The target, a winged helix-turn-helix transcriptional regulator from Actinomycetes: MAIKLTEQGPIRSADYAQLFHAVADPARLRILRHLMLGEHNVSQLVDHLGLAQSTVSAHLACLRDCGLVRPRVSGRSTYHSIVAEGEVRRLLSAAESLIAAAGVSGRHPHDHSRIERSVGAMPAASAREEN

The starting design, a 64-residue minibinder: SSLSEEEKKRILAILYALYALASALFEQEIEEKKRRGEDPSEAERDFRAMREAFETEVERVLSS

Backbone model:
Amino acid sequence: MAIKLTEQGPIRSADYAQLFHAVADPARLRILRHLMLGEHNVSQLVDHLGLAQSTVSAHLACLRDCGLVRPRVSGRSTYHSIVAEGEVRRLLSAAESLIAAAGVSGRHPHDHSRIERSVGAMPAASAREEN
Amino acid sequence: SSLSEEEKKRILAILYALYALASALFEQEIEEKKRRGEDPSEAERDFRAMREAFETEVERVLSS
Repeated sequence: MAIKLTEQGPIRSADYAQLFHAVADPARLRILRHLMLGEHNVSQLVDHLGLAQSTVSAHLACLRDCGLVRPRVSGRSTYHSIVAEGEVRRLLSAAESLIAAAGVSGRHPHDHSRIERSVGAMPAASAREEN
Repeated sequence: SSLSEEEKKRILAILYALYALASALFEQEIEEKKRRGEDPSEAERDFRAMREAFETEVERVLSS
């Protein structure tokens, strides 16, 4: 199965590089989680995150540049929503389930040996909001 | 700013999930090219570049 974040050709290394960078920041992950509940403007995200407006705007620009978020102008506000929301939701839910099932407090990028015994024990916690 | 240990674990889990998916897709592409008698070299180079990008982000997170 090919993962497509947009309606373009095969996903290449540069596309993955942008995706890795986009998700490797806790504020950007919190933005994505809020956007999975529906579109938000910058002011709403500022209220949820407690960060400066310029900081939230920079994170949104990064997410737009990666193709994960698109803007929609409505009146004087710009709203942001997730491109391919279902795929992003499944990815984040899978990662959270893996963390909960594996007890990954000691896991490192190159330590693959312990994960297989824990994968089948998924908690039913994917619907909780964090923030 | 530094990341908490919990934030590191969460980001690393997401990065690893993405890397596992990307790797499976590259391996499928390379296997299919070999099965059809096509040259997989470009896809193999791209897979290595993807891995390098992943490792760069992992190192950045671990250094935070």

The site was largely hydrophobic, formed by target Tyr16, Phe20, Val23, Ala24 and Leu29 together with Leu91, Ala95 and Ile99. Its polar residues included Arg12, His21 and Glu96. The binder laid two helices against this surface. Every structure and outcome here reflects a computed prediction of the interface, not a laboratory measurement. Each variant was made from the best design so far, called the current lead, and compared with it.

## Variant 1

What Glu7→Arg with Leu25→Met produced was weaker predicted binding, so the starting design remained the lead. Position 7 still touched target Pro26, but Met25 gave up the leucine's packing on target Ile3 and only grazed target Ile11 and Tyr16. The binder shifted, and its Leu3 left target Pro26. Neither swap could be blamed alone.

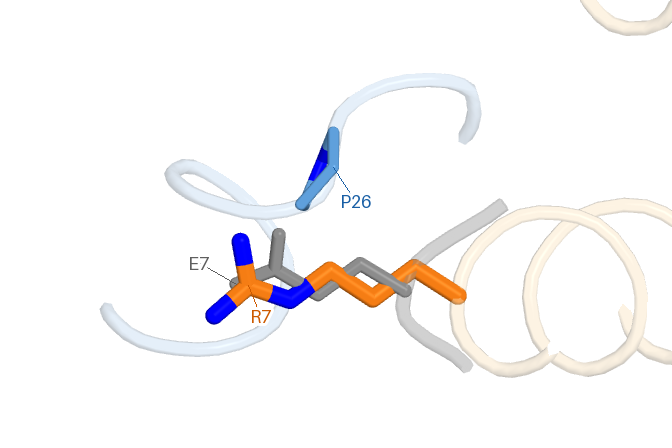
Glu7→Arg beside target Pro26, with the old side chain gray, the new one orange and the target blue. In every panel, a dashed line is a polar contact in that particular model; the description keeps to bonds found in a majority of the models.

## Variant 2

Relative to the current lead, Phe26→Gln made the predicted interaction weaker. The ring had rested on target Arg12 and Tyr16, and without it the binder could not be placed reliably. A polar amide was probably a poor substitute for that broad aromatic face.

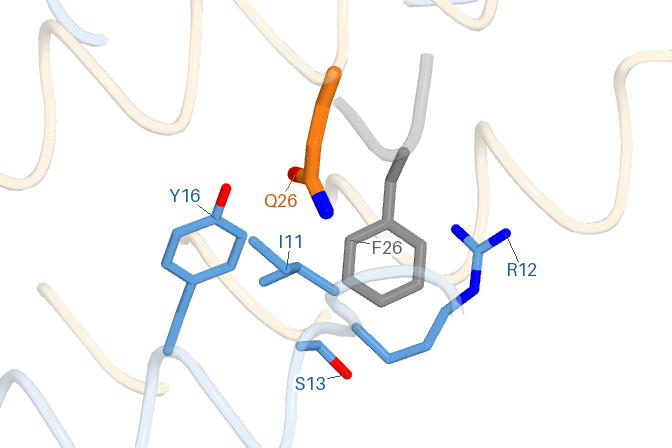
Phe26→Gln with target Ile11, Arg12, Ser13 and Tyr16.

## Variant 3

In the variant with Tyr16→Ser and Phe54→Arg, the modelled association was far weaker than in the current lead. Binder Tyr16 had made no steady contact, whereas Phe54 had packed against target Phe20. No dependable pose emerged. A charge beside that ring was the likelier cause, although the swaps were not separated.

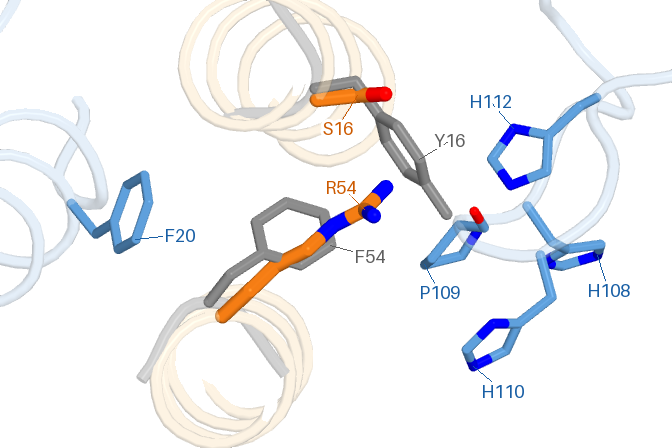
Tyr16→Ser and Phe54→Arg laid onto the earlier pose, with target Phe20, His108, Pro109, His110 and His112.

## Variant 4

Tyr19→Ile with Ala22→Ser produced far weaker predicted binding. Binder Tyr19 had only brushed target Phe20, and Ala22 had touched target Tyr16, yet the binder's placement became uncertain. Losing the ring or putting a hydroxyl in a nonpolar spot could each have contributed.

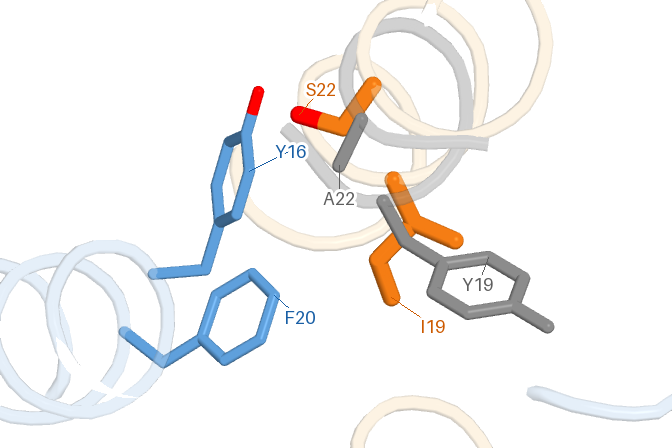
Tyr19→Ile and Ala22→Ser laid onto the earlier pose, with target Tyr16 and Phe20.

## Variant 5

Relative to the current lead, Ala22→Leu made the predicted interaction far stronger. Alanine had reached only target Tyr16, while leucine also reached target Ile3 and Phe20, apparently filling hydrophobic space beside the first helix.

The pose shifted, bringing binder Tyr19, Leu21 and Ala53 against target Phe20, Leu91 and Tyr16, respectively, and parting binder Arg10 from the like charge of target Arg33. Binder Leu18 lost target Leu91, and binder Glu29 lost its salt bridge to target Arg12, but the gains seemed to outweigh both losses. Leu22 was carried forward.

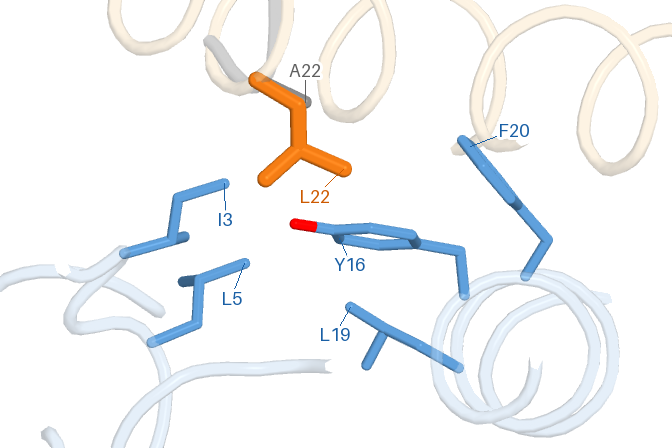
Ala22→Leu, the old binder laid onto the new pose, with target Ile3, Leu5, Tyr16, Leu19 and Phe20.

## Variant 6

With Ala17→Phe and Glu57→Met, computed binding was far weaker than in the current lead. Binder Ala17 had sat against target Ala94 and Ala95, where a ring may not have fitted. Glu57 had touched target Phe20, His21 and Ala24, making a hydrogen bond to His21 that methionine could hardly replace. Either change might explain the lack of a reliable pose.

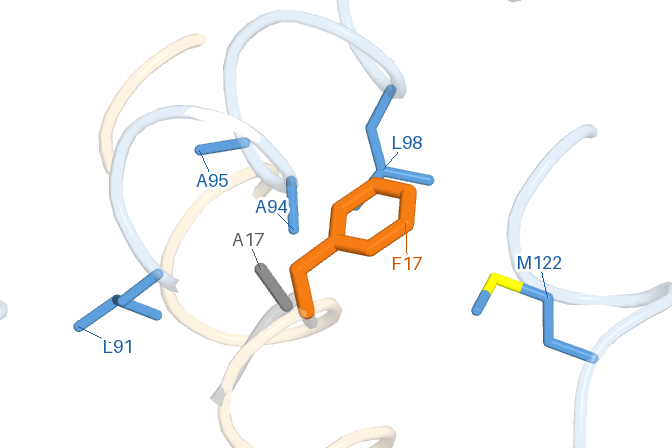
Ala17→Phe laid onto the earlier pose, with target Leu91, Ala94, Ala95 and Leu98.

## Variant 7

What Ile14→Val with Leu22→Ile produced was tighter predicted binding. Val14 kept target Val23, Leu29, Leu91 and Ala95 but lost Leu92, while Ile22 kept target Tyr16 and Phe20 but lost Ile3. Binder Leu18 regained target Leu91, so the new side chains may have let the helix seat better. Neither earned the credit alone, and both joined the current lead.

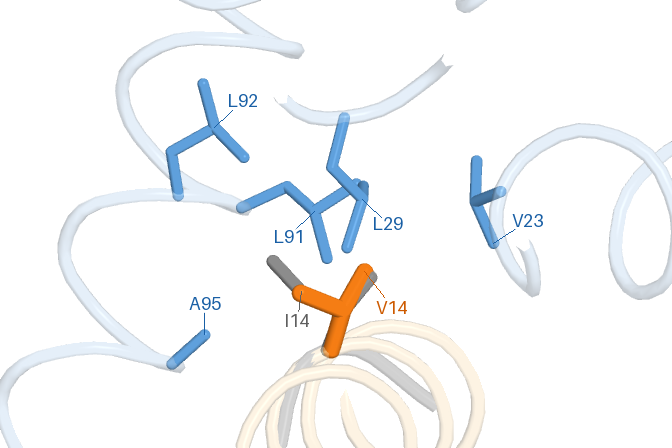
Ile14→Val among target Val23, Leu29, Leu91, Leu92 and Ala95.

## Variant 8

Relative to the current lead, Asp46→Glu made the predicted interaction neither appreciably stronger nor weaker. Aspartate had touched target Ser13, and the longer glutamate found no steady partner, suggesting that this contact mattered little. Asp46 stayed.

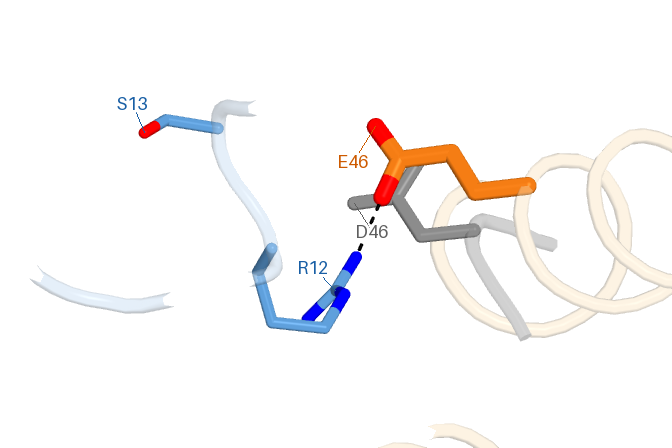
Asp46→Glu near target Arg12 and Ser13.

## Variant 9

In the Phe54→Gln variant, the modelled hold on the target was far weaker than in the current lead. Removing the ring that met target Phe20 left no trustworthy pose. This single swap supported what the earlier arginine had suggested: the second helix probably depended on nonpolar packing here.

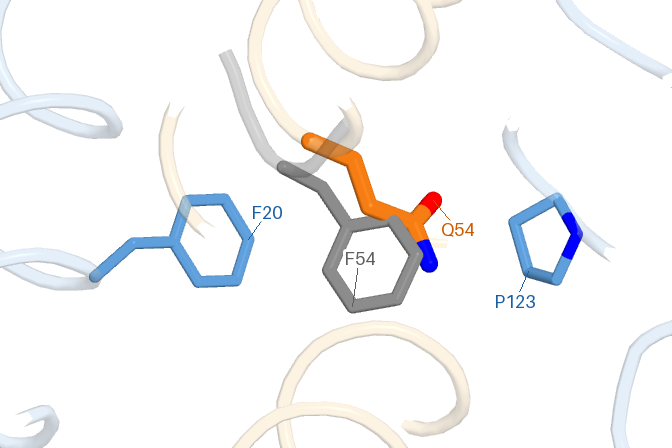
Phe54→Gln laid onto the earlier pose, with target Phe20 and Pro123.

## Variant 10

Val14→Tyr with Leu21→Trp produced far weaker predicted binding. Tyr14 lost target Val23 and Leu91, reaching instead to Leu92, Ile99 and Glu96, with a hydrogen bond to the last. Trp21 traded target Arg90 and Leu91 for Ile3 and Glu87. The rings may have been too bulky for the space around target Leu91, and their new contacts did not compensate.

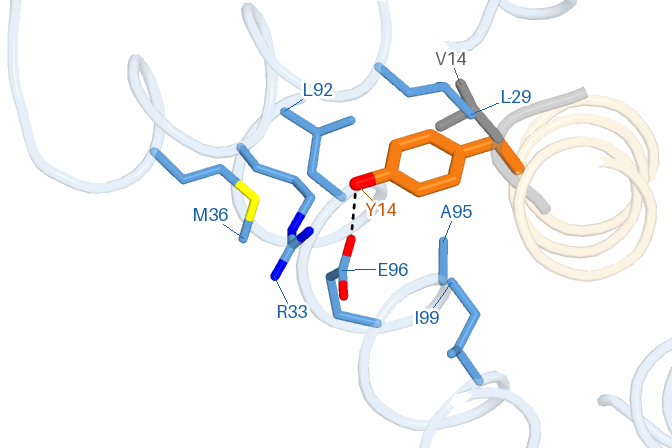
Val14→Tyr with target Leu29, Leu92, Ala95, Glu96 and Ile99.

## Variant 11

Relative to the current lead, Arg51→Leu with Glu57→Ser made the computed interaction far weaker. Position 51, previously without a steady partner, merely grazed target Pro123. Ser57 kept target Phe20 but lost Ala24 and His21, presumably being too short for the hydrogen bond. As the pose shifted, binder Arg10 lost its salt bridge to target Glu96, and binder Arg60 its hydrogen bond to the backbone of target Ala24.

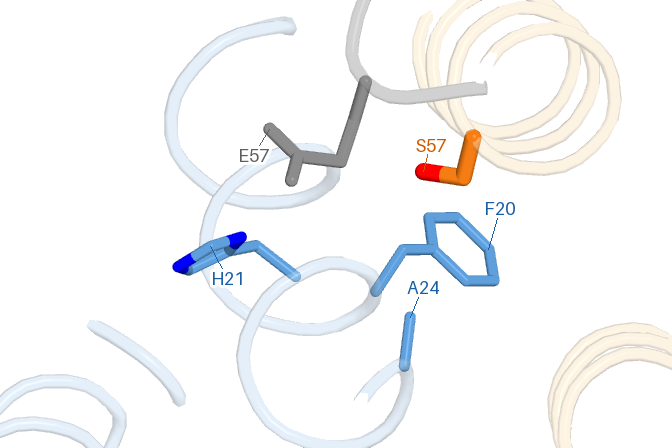
Glu57→Ser with target Phe20, His21 and Ala24.

## Variant 12

In the variant with Leu21→Ala and Arg51→Tyr, predicted binding was about as strong as in the current lead. Position 21 exchanged target Arg90 and Leu91 for Met1, and in the shifted pose binder Ile22 lost target Phe20. Tyr51 gained target Met122 and Pro123, perhaps offsetting those losses. Neither swap was kept.

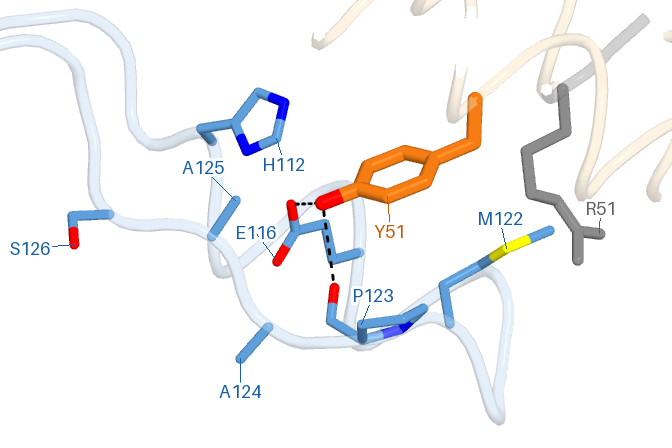
Arg51→Tyr with target residues including Met122 and Pro123.

## Variant 13

What Gln28→Ile with Arg51→Gly produced was far weaker modelled binding. Neither position touched the target steadily before or after, so their contacts offered no explanation. Glycine may have loosened the second helix. The binder moved, separating its Arg10, Tyr16 and Leu21 from target Glu96, Val119 and Leu91, respectively.

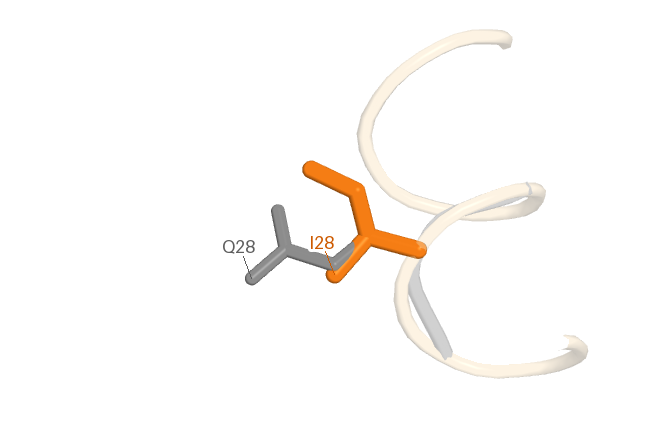
Gln28→Ile, the old binder laid onto the new pose, with no target residue near enough to draw.

## Variant 14

Relative to the current lead, Ile11→Thr with Met50→His made the predicted interaction far weaker. Binder Ile11 had lain against target Ala24 and Asp25, and Met50 against target Tyr16 and Phe20. The variant found no convincing pose, plausibly because each helix had traded a hydrophobic side chain for a more polar one.

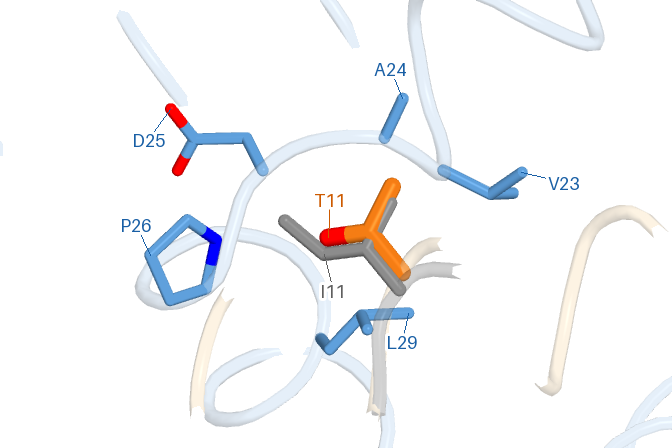
Ile11→Thr laid onto the earlier pose, with target Val23, Ala24, Asp25, Pro26 and Leu29.

## Variant 15

With Leu21→Glu and Glu57→Met, binding was expected to be far weaker than in the current lead. The first swap put a charge where leucine had met target Arg90 and Leu91, and the second again removed the hydrogen-bonding partner of target His21. The pose was unresolved, as was each swap's share of the loss.

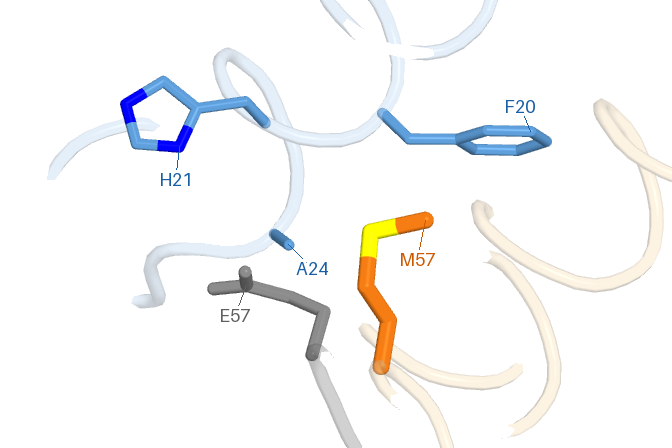
Glu57→Met with target Phe20, His21 and Ala24.

## Variant 16

Glu57→Asp produced far weaker predicted binding. Aspartate kept the charge but was one methylene shorter, and the binder could no longer be placed with confidence. Glutamate's length was probably needed to lie along target Phe20 and Ala24 while hydrogen-bonding to His21.

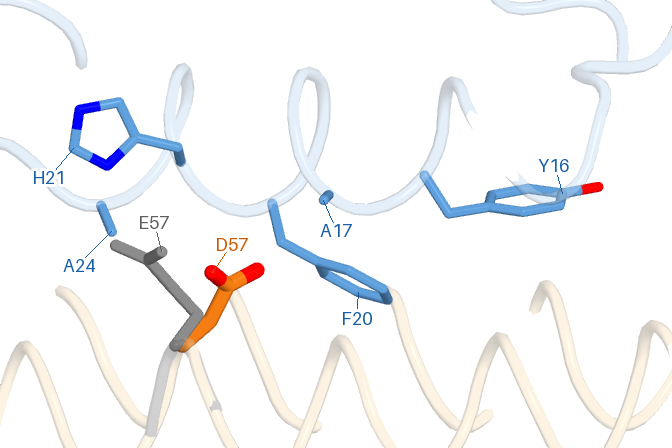
Glu57→Asp laid onto the earlier pose, with target Tyr16, Ala17, Phe20, His21 and Ala24.

## What the predictions favored

The best design of the series was variant 7: SSLSEEEKKRILAVLYALYALISALFEQEIEEKKRRGEDPSEAERDFRAMREAFETEVERVLSS

It differed from the start by Ile14→Val and Ala22→Ile, with far stronger predicted binding and a confidently modelled interface.

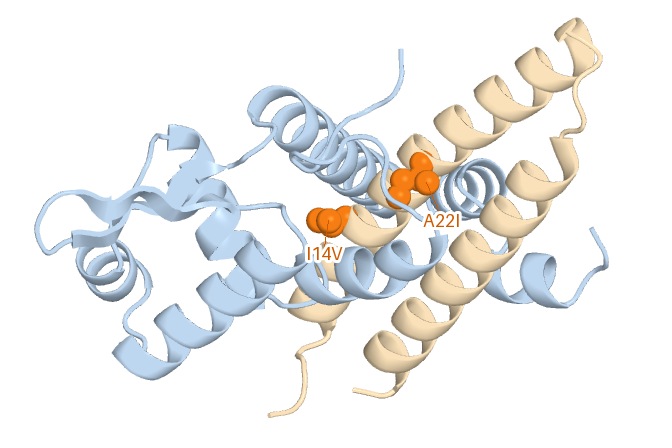
The final complex, target pale blue and binder pale orange, with side chains that differ from the start as orange spheres.

The predictions favored a hydrophobic cover for target Tyr16 and Phe20: leucine or isoleucine at binder position 22, phenylalanine at 26 and 54, and probably methionine at 50. Toward target Leu91 and Ala95, they favored compact nonpolar residues such as binder Val14 and Ala17, although that evidence came from paired swaps. Binder Ile11, Leu15 and Leu18 completed the nonpolar face.

Among polar residues, the clearest preference was for binder Glu57 opposite target His21. The links from binder Arg10 to target Glu96 and from binder Arg60 to the target backbone also appeared worth preserving, while position 46 accepted either acid. The predictions argued against polar replacements in the aromatic cluster, large rings at 14 or 17, a shorter or nonpolar side chain at 57 and, more tentatively, glycine within the second helix.